The binder covers a sheet of β strands on its target, a cold-shock domain (CSD) protein from Bacillota. Aromatic side chains lie exposed across this surface, with lysines and acidic residues around them.

The target's sequence: MGGSRKEDRATVEHGTVKWFDPVKGYGFIAGDNGKETFVHQSDILMRGFRHLETGERVSYRVKATEKGDKAIDVISE

The starting design, a helical minibinder of 80 residues: SYTKKDIKRMADELRENGYSPKEAGEEMFNILEENIGGSLGKLVRHTDELVKETKDPYAKEVFLHLNRKFDKYLLDIVKQ

The structures and binding effects described here may be plausible, but all are computed rather than measured. The binder meets the target mainly through its third and fourth helices. Every mutation is made in the binder, and each variant is built from and compared with the working design, meaning the best one so far.

Arg45, in helix 3, rests against the target's Trp19. Does Arg45 to Thr strengthen the binder's predicted hold? No, modelled binding gets weaker, and the starting design stays. The variant cannot be placed on the target with confidence, so its contacts are unknown. A short, branched threonine probably cannot lie along the indole ring as arginine's long chain can.

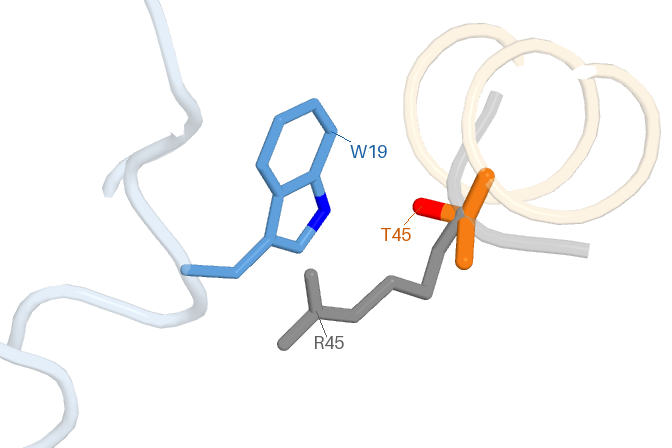
Arg45 to Thr beside the target's Trp19, with the old side chain in gray, the new one in orange and target residues in blue. Dashes in these pictures mark polar contacts in a single prediction; the text goes by what most predictions agree on, which may be fewer bonds.

Does Arg45 to Asp, at that same contact with the target's Trp19, give better predicted affinity? No, it comes out poorer, and arginine is kept. Again no reliable bound arrangement emerges. Aspartate is also short, and probably offers the ring too little nonpolar surface.

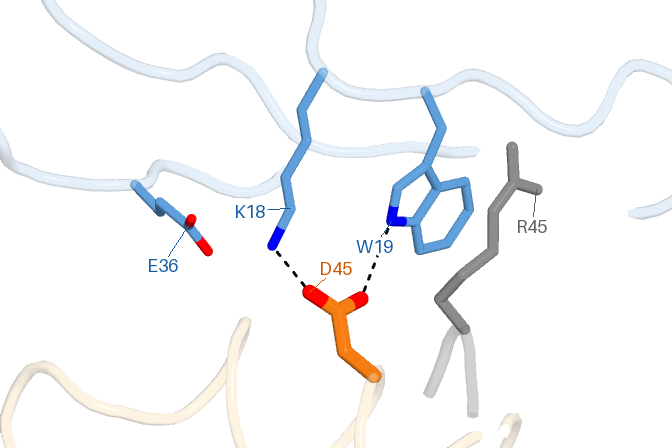
Arg45 to Asp, with the target's Lys18, Trp19 and Glu36.

Imagine a variant combining Arg45 to Phe, at the target's Trp19, with Asn67 to Trp and Leu75 to Asn in helix 4. Asn67 hydrogen-bonds to the target's Lys24, and Leu75 lies against its Tyr26. How does affinity compare? It is predicted to be lower, and all three mutations are dropped. The modelled complex is uncertain. Losing a hydrogen bond or a nonpolar contact could each hurt, but no single mutation can be blamed.

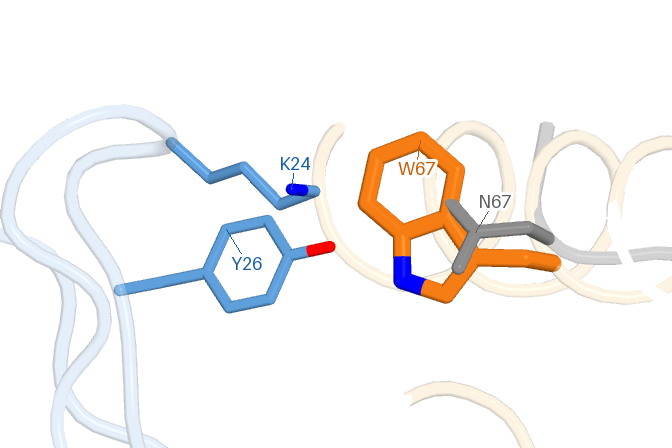
Asn67 to Trp, with the target's Lys24 and Tyr26.

Val78, in helix 4, touches the target's Phe38 and His40 and shares a backbone hydrogen bond with its Lys70. Does the Val78 to Ala variant retain less affinity? No, it is predicted to hold far more, and it becomes the working design. Alanine keeps all these contacts, while the binder's Gln80 stops resting on the target's Lys67. The contacts alone do not explain the gain. A smaller side chain may let the helix settle more comfortably, and alanine also suits a helix better than valine does.

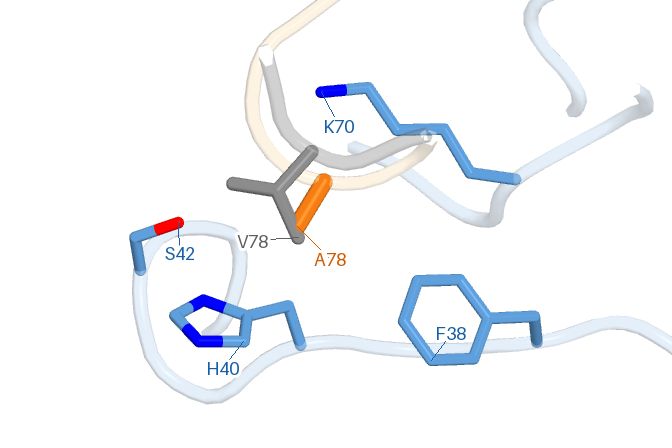
Val78 to Ala, with the target's Phe38, His40, Ser42 and Lys70.

Asn67 hydrogen-bonds to Lys24, in a loop of the target. Does Asn67 to Asp give the target a stronger partner? Yes, the prediction is a stronger one, and the mutation is carried forward. Aspartate forms a salt bridge with that lysine, while the binder's Asp71 loses its own bridge to it. Adding negative charge beside the lysine with almost no change in shape probably outweighs that loss.

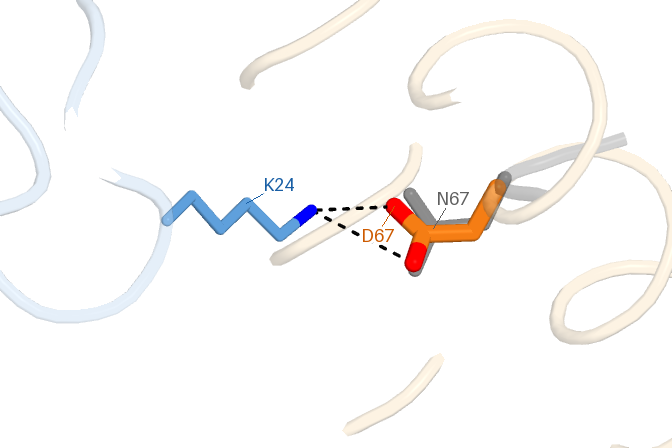
Asn67 to Asp, with the target's Lys24.

Leu40, in helix 3, sits against the target's Phe28 and makes a backbone hydrogen bond to its Glu36. Does Leu40 to Lys strengthen the hold? No, computed binding gets far weaker, so leucine stays. Lysine still reaches Phe28, but the hydrogen bond disappears, and the binder's Asp76 loses its packing and salt bridge with the target's Lys67. A charged, flexible chain is probably a poor substitute for leucine on this aromatic patch.

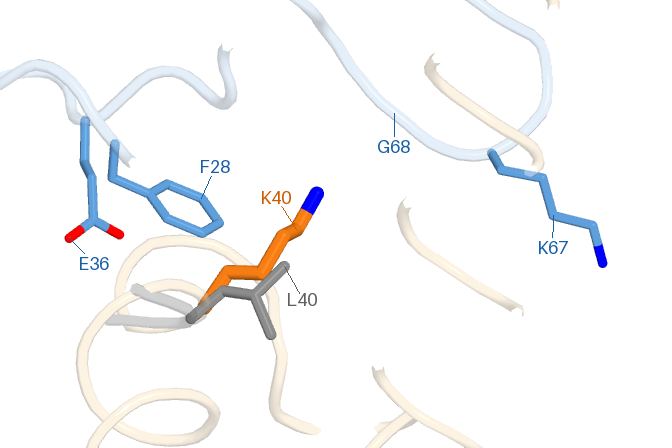
Leu40 to Lys, with the target's Phe28, Glu36, Lys67 and Gly68.

Val44, in helix 3, touches the target's Trp19. In helix 4, Ile77 nestles among the target's Phe38, Lys67, Gly68 and Lys70, and Ala78 meets its Phe38 and His40. Do Val44 to Ile, Ile77 to Trp and Ala78 to Met together give better affinity? No, predicted affinity is far poorer, and none is kept. There is no trustworthy complex to inspect. All three add bulk at existing contacts, so crowding is plausible, though their effects cannot be separated.

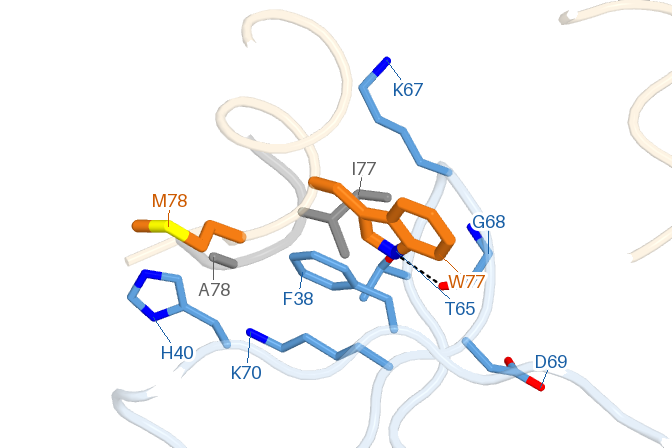
Ile77 to Trp and Ala78 to Met, with target residues including Phe38, His40, Lys67 and Lys70.

Gly41, in helix 3, makes backbone hydrogen bonds to the target's Trp19 and Glu36. Imagine changing only Gly41 to Ala. How does affinity compare? It is predicted to be higher, and alanine joins the working design. Both bonds remain, and the residue now also fits against the target's Lys18, Trp19, Phe28 and Glu36. The binder's Ser39 gains hydrogen bonds to the target's Lys18 and Glu36, although its Asp76 loses the salt bridge to the target's Lys67. The added methyl group probably fills a small gap and steadies the helix.

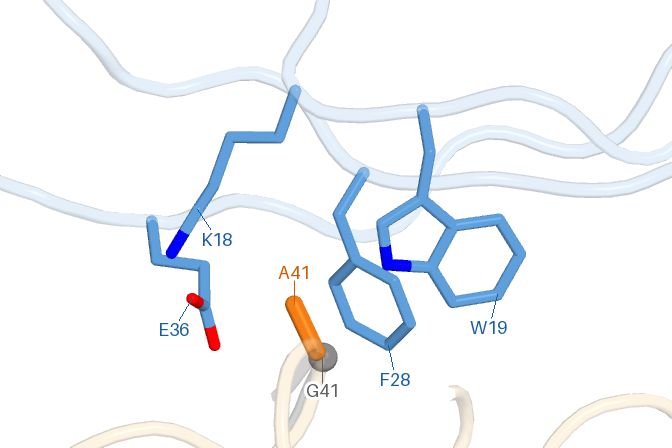
Gly41 to Ala, with the target's Lys18, Trp19, Phe28 and Glu36.

Asp76, in helix 4, now only grazes the target's Lys67. Does the Asp76 to Lys variant retain less affinity? Yes, it is expected to retain less, so aspartate stays. The new lysine finds no lasting contact with the target. Charges act over a distance, so the reversal may turn a loose attraction to that target lysine into repulsion.

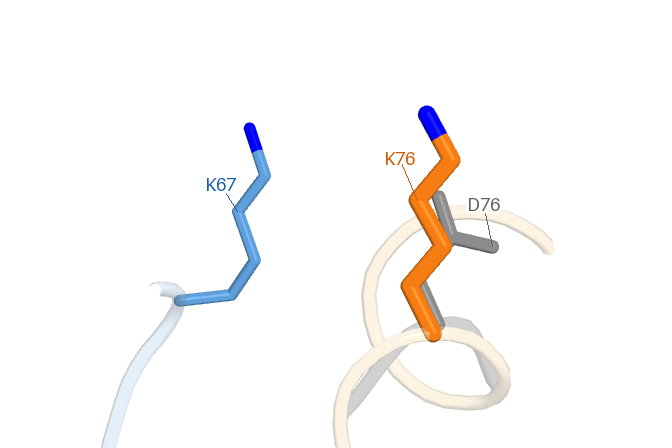
Asp76 to Lys, with the target's Lys67.

Leu64 belongs to helix 4 but has no consistent contact with the target. Does Leu64 to Ile make a stronger partner? No, the prediction is a roughly equivalent one, and leucine is kept. Isoleucine does not engage the target either, and the fold presumably tolerates either of these equally sized nonpolar side chains.

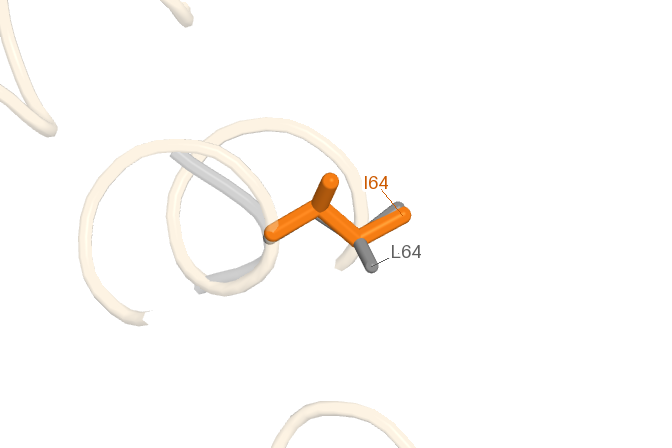
Leu64 to Ile, with no target residue near enough to be drawn.

Glu16, in helix 1, lies away from the interface. Does Glu16 to Arg strengthen the hold? No, modelled binding stays roughly where it was, and the working design is unchanged. Arginine also stays clear of the target, so this charge reversal is probably too remote to matter.

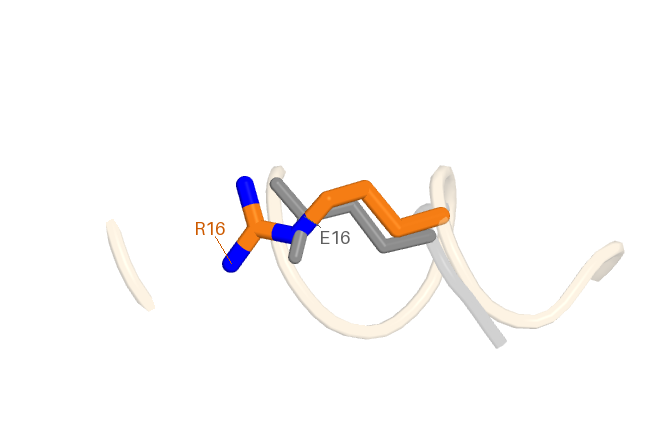
Glu16 to Arg, with no target residue close enough to appear.

Leu40 covers the target's Phe28, Leu75 its Tyr26, and Ile77 its Phe38 and the stretch around its Lys67. Do Leu40 to Tyr, Leu75 to Lys and Ile77 to Ser together give better affinity? No, computed affinity is far poorer, and the set is discarded. How this variant would sit on the target is unclear. Making three aliphatic side chains more polar probably spoils their fit to the aromatic surface, though each mutation's share is unknown.

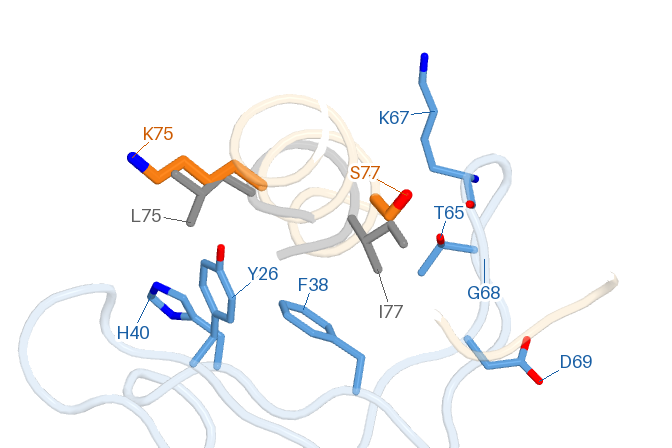
Ile77 to Ser and Leu75 to Lys, laid onto the earlier design's pose, with target residues including Tyr26, Phe38 and Lys67.

Ser39, in the loop before helix 3, hydrogen-bonds to the target's Lys18 and Glu36. Suppose the only mutation is Ser39 to Asn. How does affinity compare? It is predicted to be lower, and serine stays. Asparagine keeps neither bond and finds no stable replacement. Its larger amide probably cannot match the geometry of serine's small hydroxyl.

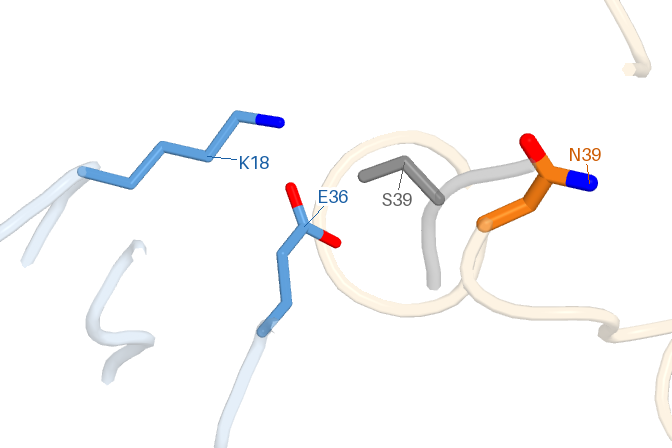
Ser39 to Asn, with the target's Lys18 and Glu36.

Ala78 rests on the target's Phe38 and His40, with a backbone hydrogen bond to its Lys70. Does the Ala78 to Glu variant retain less affinity? Yes, it is predicted to retain less, and alanine remains. Glutamate keeps these contacts and adds a hydrogen bond to the target's Ser42, but the binder's Ala41 loses its packing against the target's Glu36. The extra bond probably cannot pay for fitting a larger, charged group here.

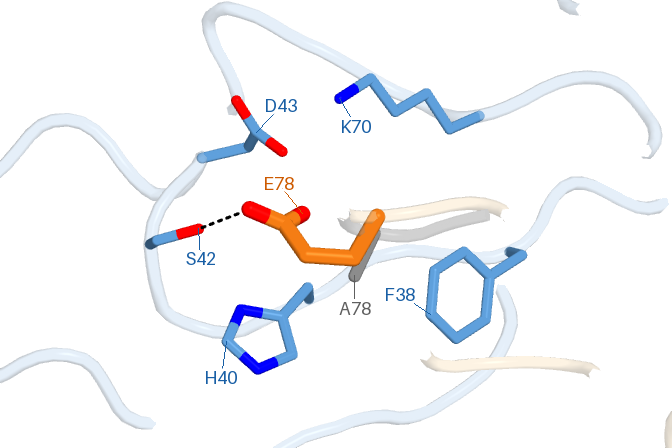
Ala78 to Glu, with the target's Phe38, His40, Ser42, Asp43 and Lys70.

Asp48, in helix 3, sits near the target's similarly charged Asp21, while the binder's Glu33 in helix 2 and Lys69 in helix 4 make no regular contact with the target. Do Glu33 to Met, Asp48 to Thr and Lys69 to Glu make a stronger partner? Yes, the modelled partner is stronger, and all three are carried forward. Thr48 only brushes the target's Asp21 and Lys24, and the other two new residues remain off the interface. The binder's Asp71 and Asp76 regain salt bridges to the target's Lys24 and Lys67, respectively. Relief of repulsion at position 48 is a plausible reason, but no variant tests it alone.

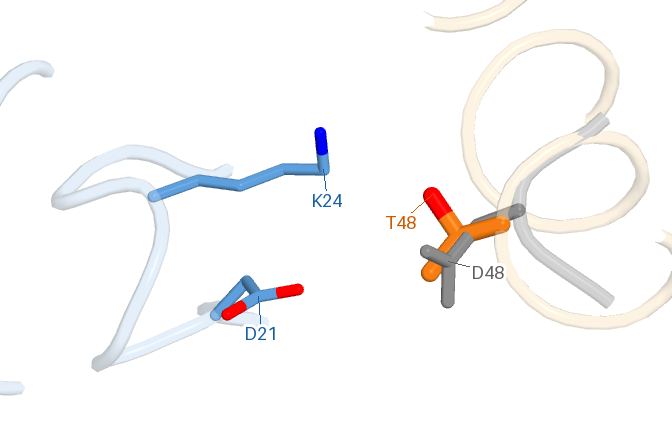
Asp48 to Thr, with the target's Asp21 and Lys24.

Along helix 3, Leu40 meets the target's Phe28, Ala41 its Lys18, Trp19, Phe28 and Glu36, and Val44 its Trp19. Do Leu40 to Tyr, Ala41 to Tyr and Val44 to Trp strengthen the hold? No, predicted binding gets far weaker, and none is adopted. The rings keep the old packing partners, and Trp44 also reaches the target's Asp21, Tyr26 and Phe28, hydrogen-bonding to the tyrosine. However, positions 40 and 41 lose their backbone hydrogen bonds, Ser39 loses its bond to the target's Lys18, and Ile77 leaves the target's Gly68. Together the large rings probably prop the helix away from the sheet, even as they touch more of it.

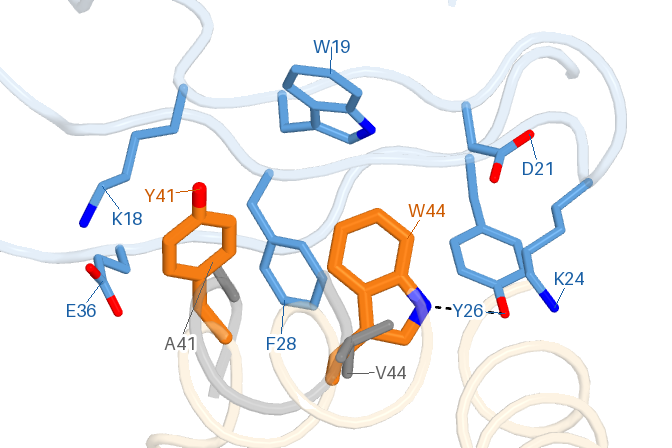
Ala41 to Tyr and Val44 to Trp, with target residues including Trp19, Tyr26, Phe28 and Glu36.

Does Ala78 to Lys, at the contact with the target's Phe38, His40 and Lys70, give better affinity? No, computed affinity is far poorer, and alanine stays. Lysine keeps the same contacts, while the binder's Asp76 no longer rests against the target's Lys67. As with valine and glutamate, size is a likely problem, perhaps compounded by positive charge near the target's Lys70.

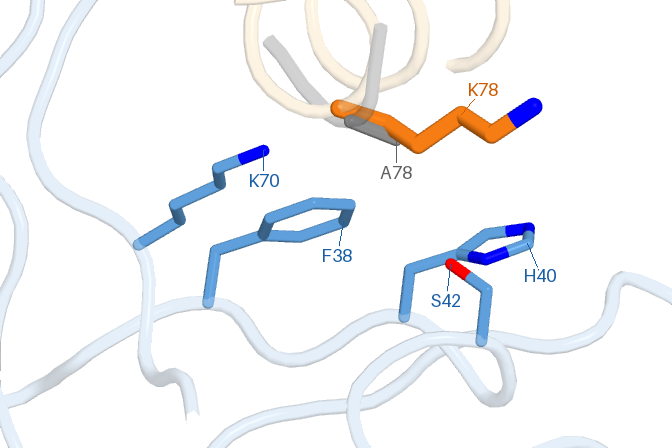
Ala78 to Lys, with the target's Phe38, His40, Ser42 and Lys70.

Arg45 still lies against the target's Trp19. Imagine a version differing only by Arg45 to Gln. How does its affinity compare? It is predicted to be comparable, and the working design keeps arginine. Glutamine maintains the contact with the ring. Set beside the earlier threonine and aspartate variants, this suggests that reach matters more here than positive charge.

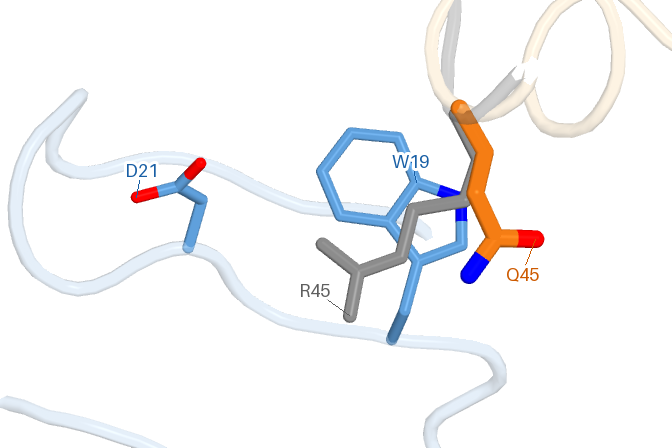
Arg45 to Gln, with the target's Trp19 and Asp21.

The best design overall carries Glu33 to Met, Gly41 to Ala, Asp48 to Thr, Asn67 to Asp, Lys69 to Glu and Val78 to Ala. It is predicted to bind far better than the start, and its interface is modelled with confidence.

Its sequence: SYTKKDIKRMADELRENGYSPKEAGEEMFNILMENIGGSLAKLVRHTTELVKETKDPYAKEVFLHLDREFDKYLLDIAKQ

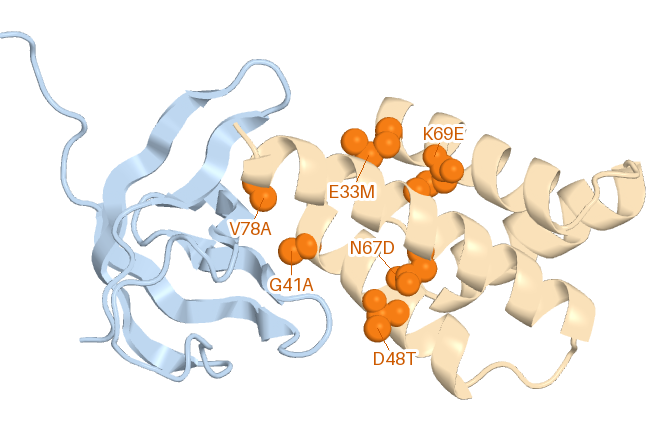
The whole final complex, with the target in pale blue, the binder in pale orange and the side chains that differ from the start as orange spheres.

Against this target, the predictions favor a binder that covers the exposed aromatic rings with modestly sized nonpolar side chains. The binder's Leu40 and Val44 lie on the target's Phe28 and Trp19, while its Leu74, Leu75 and Ile77 spread over the target's Tyr26, Phe28 and Phe38. Alanine is the preferred residue among those tried at binder positions 41 and 78, and position 45 appears to need the reach of arginine or glutamine.

Around this center, the predictions favor serine at binder position 39, bonding to the target's Lys18 and Glu36, and aspartates at 67, 71 and 76, facing the target's Lys24 and Lys67. A neutral residue at 48 may help beside the target's Asp21. They disfavor lysine at 40, 76 or 78, glutamate at 78, short polar residues at 45, and making several central side chains bulkier or more polar at once. A close fit that preserves the backbone hydrogen bonds appears to be worth more than extra contacts.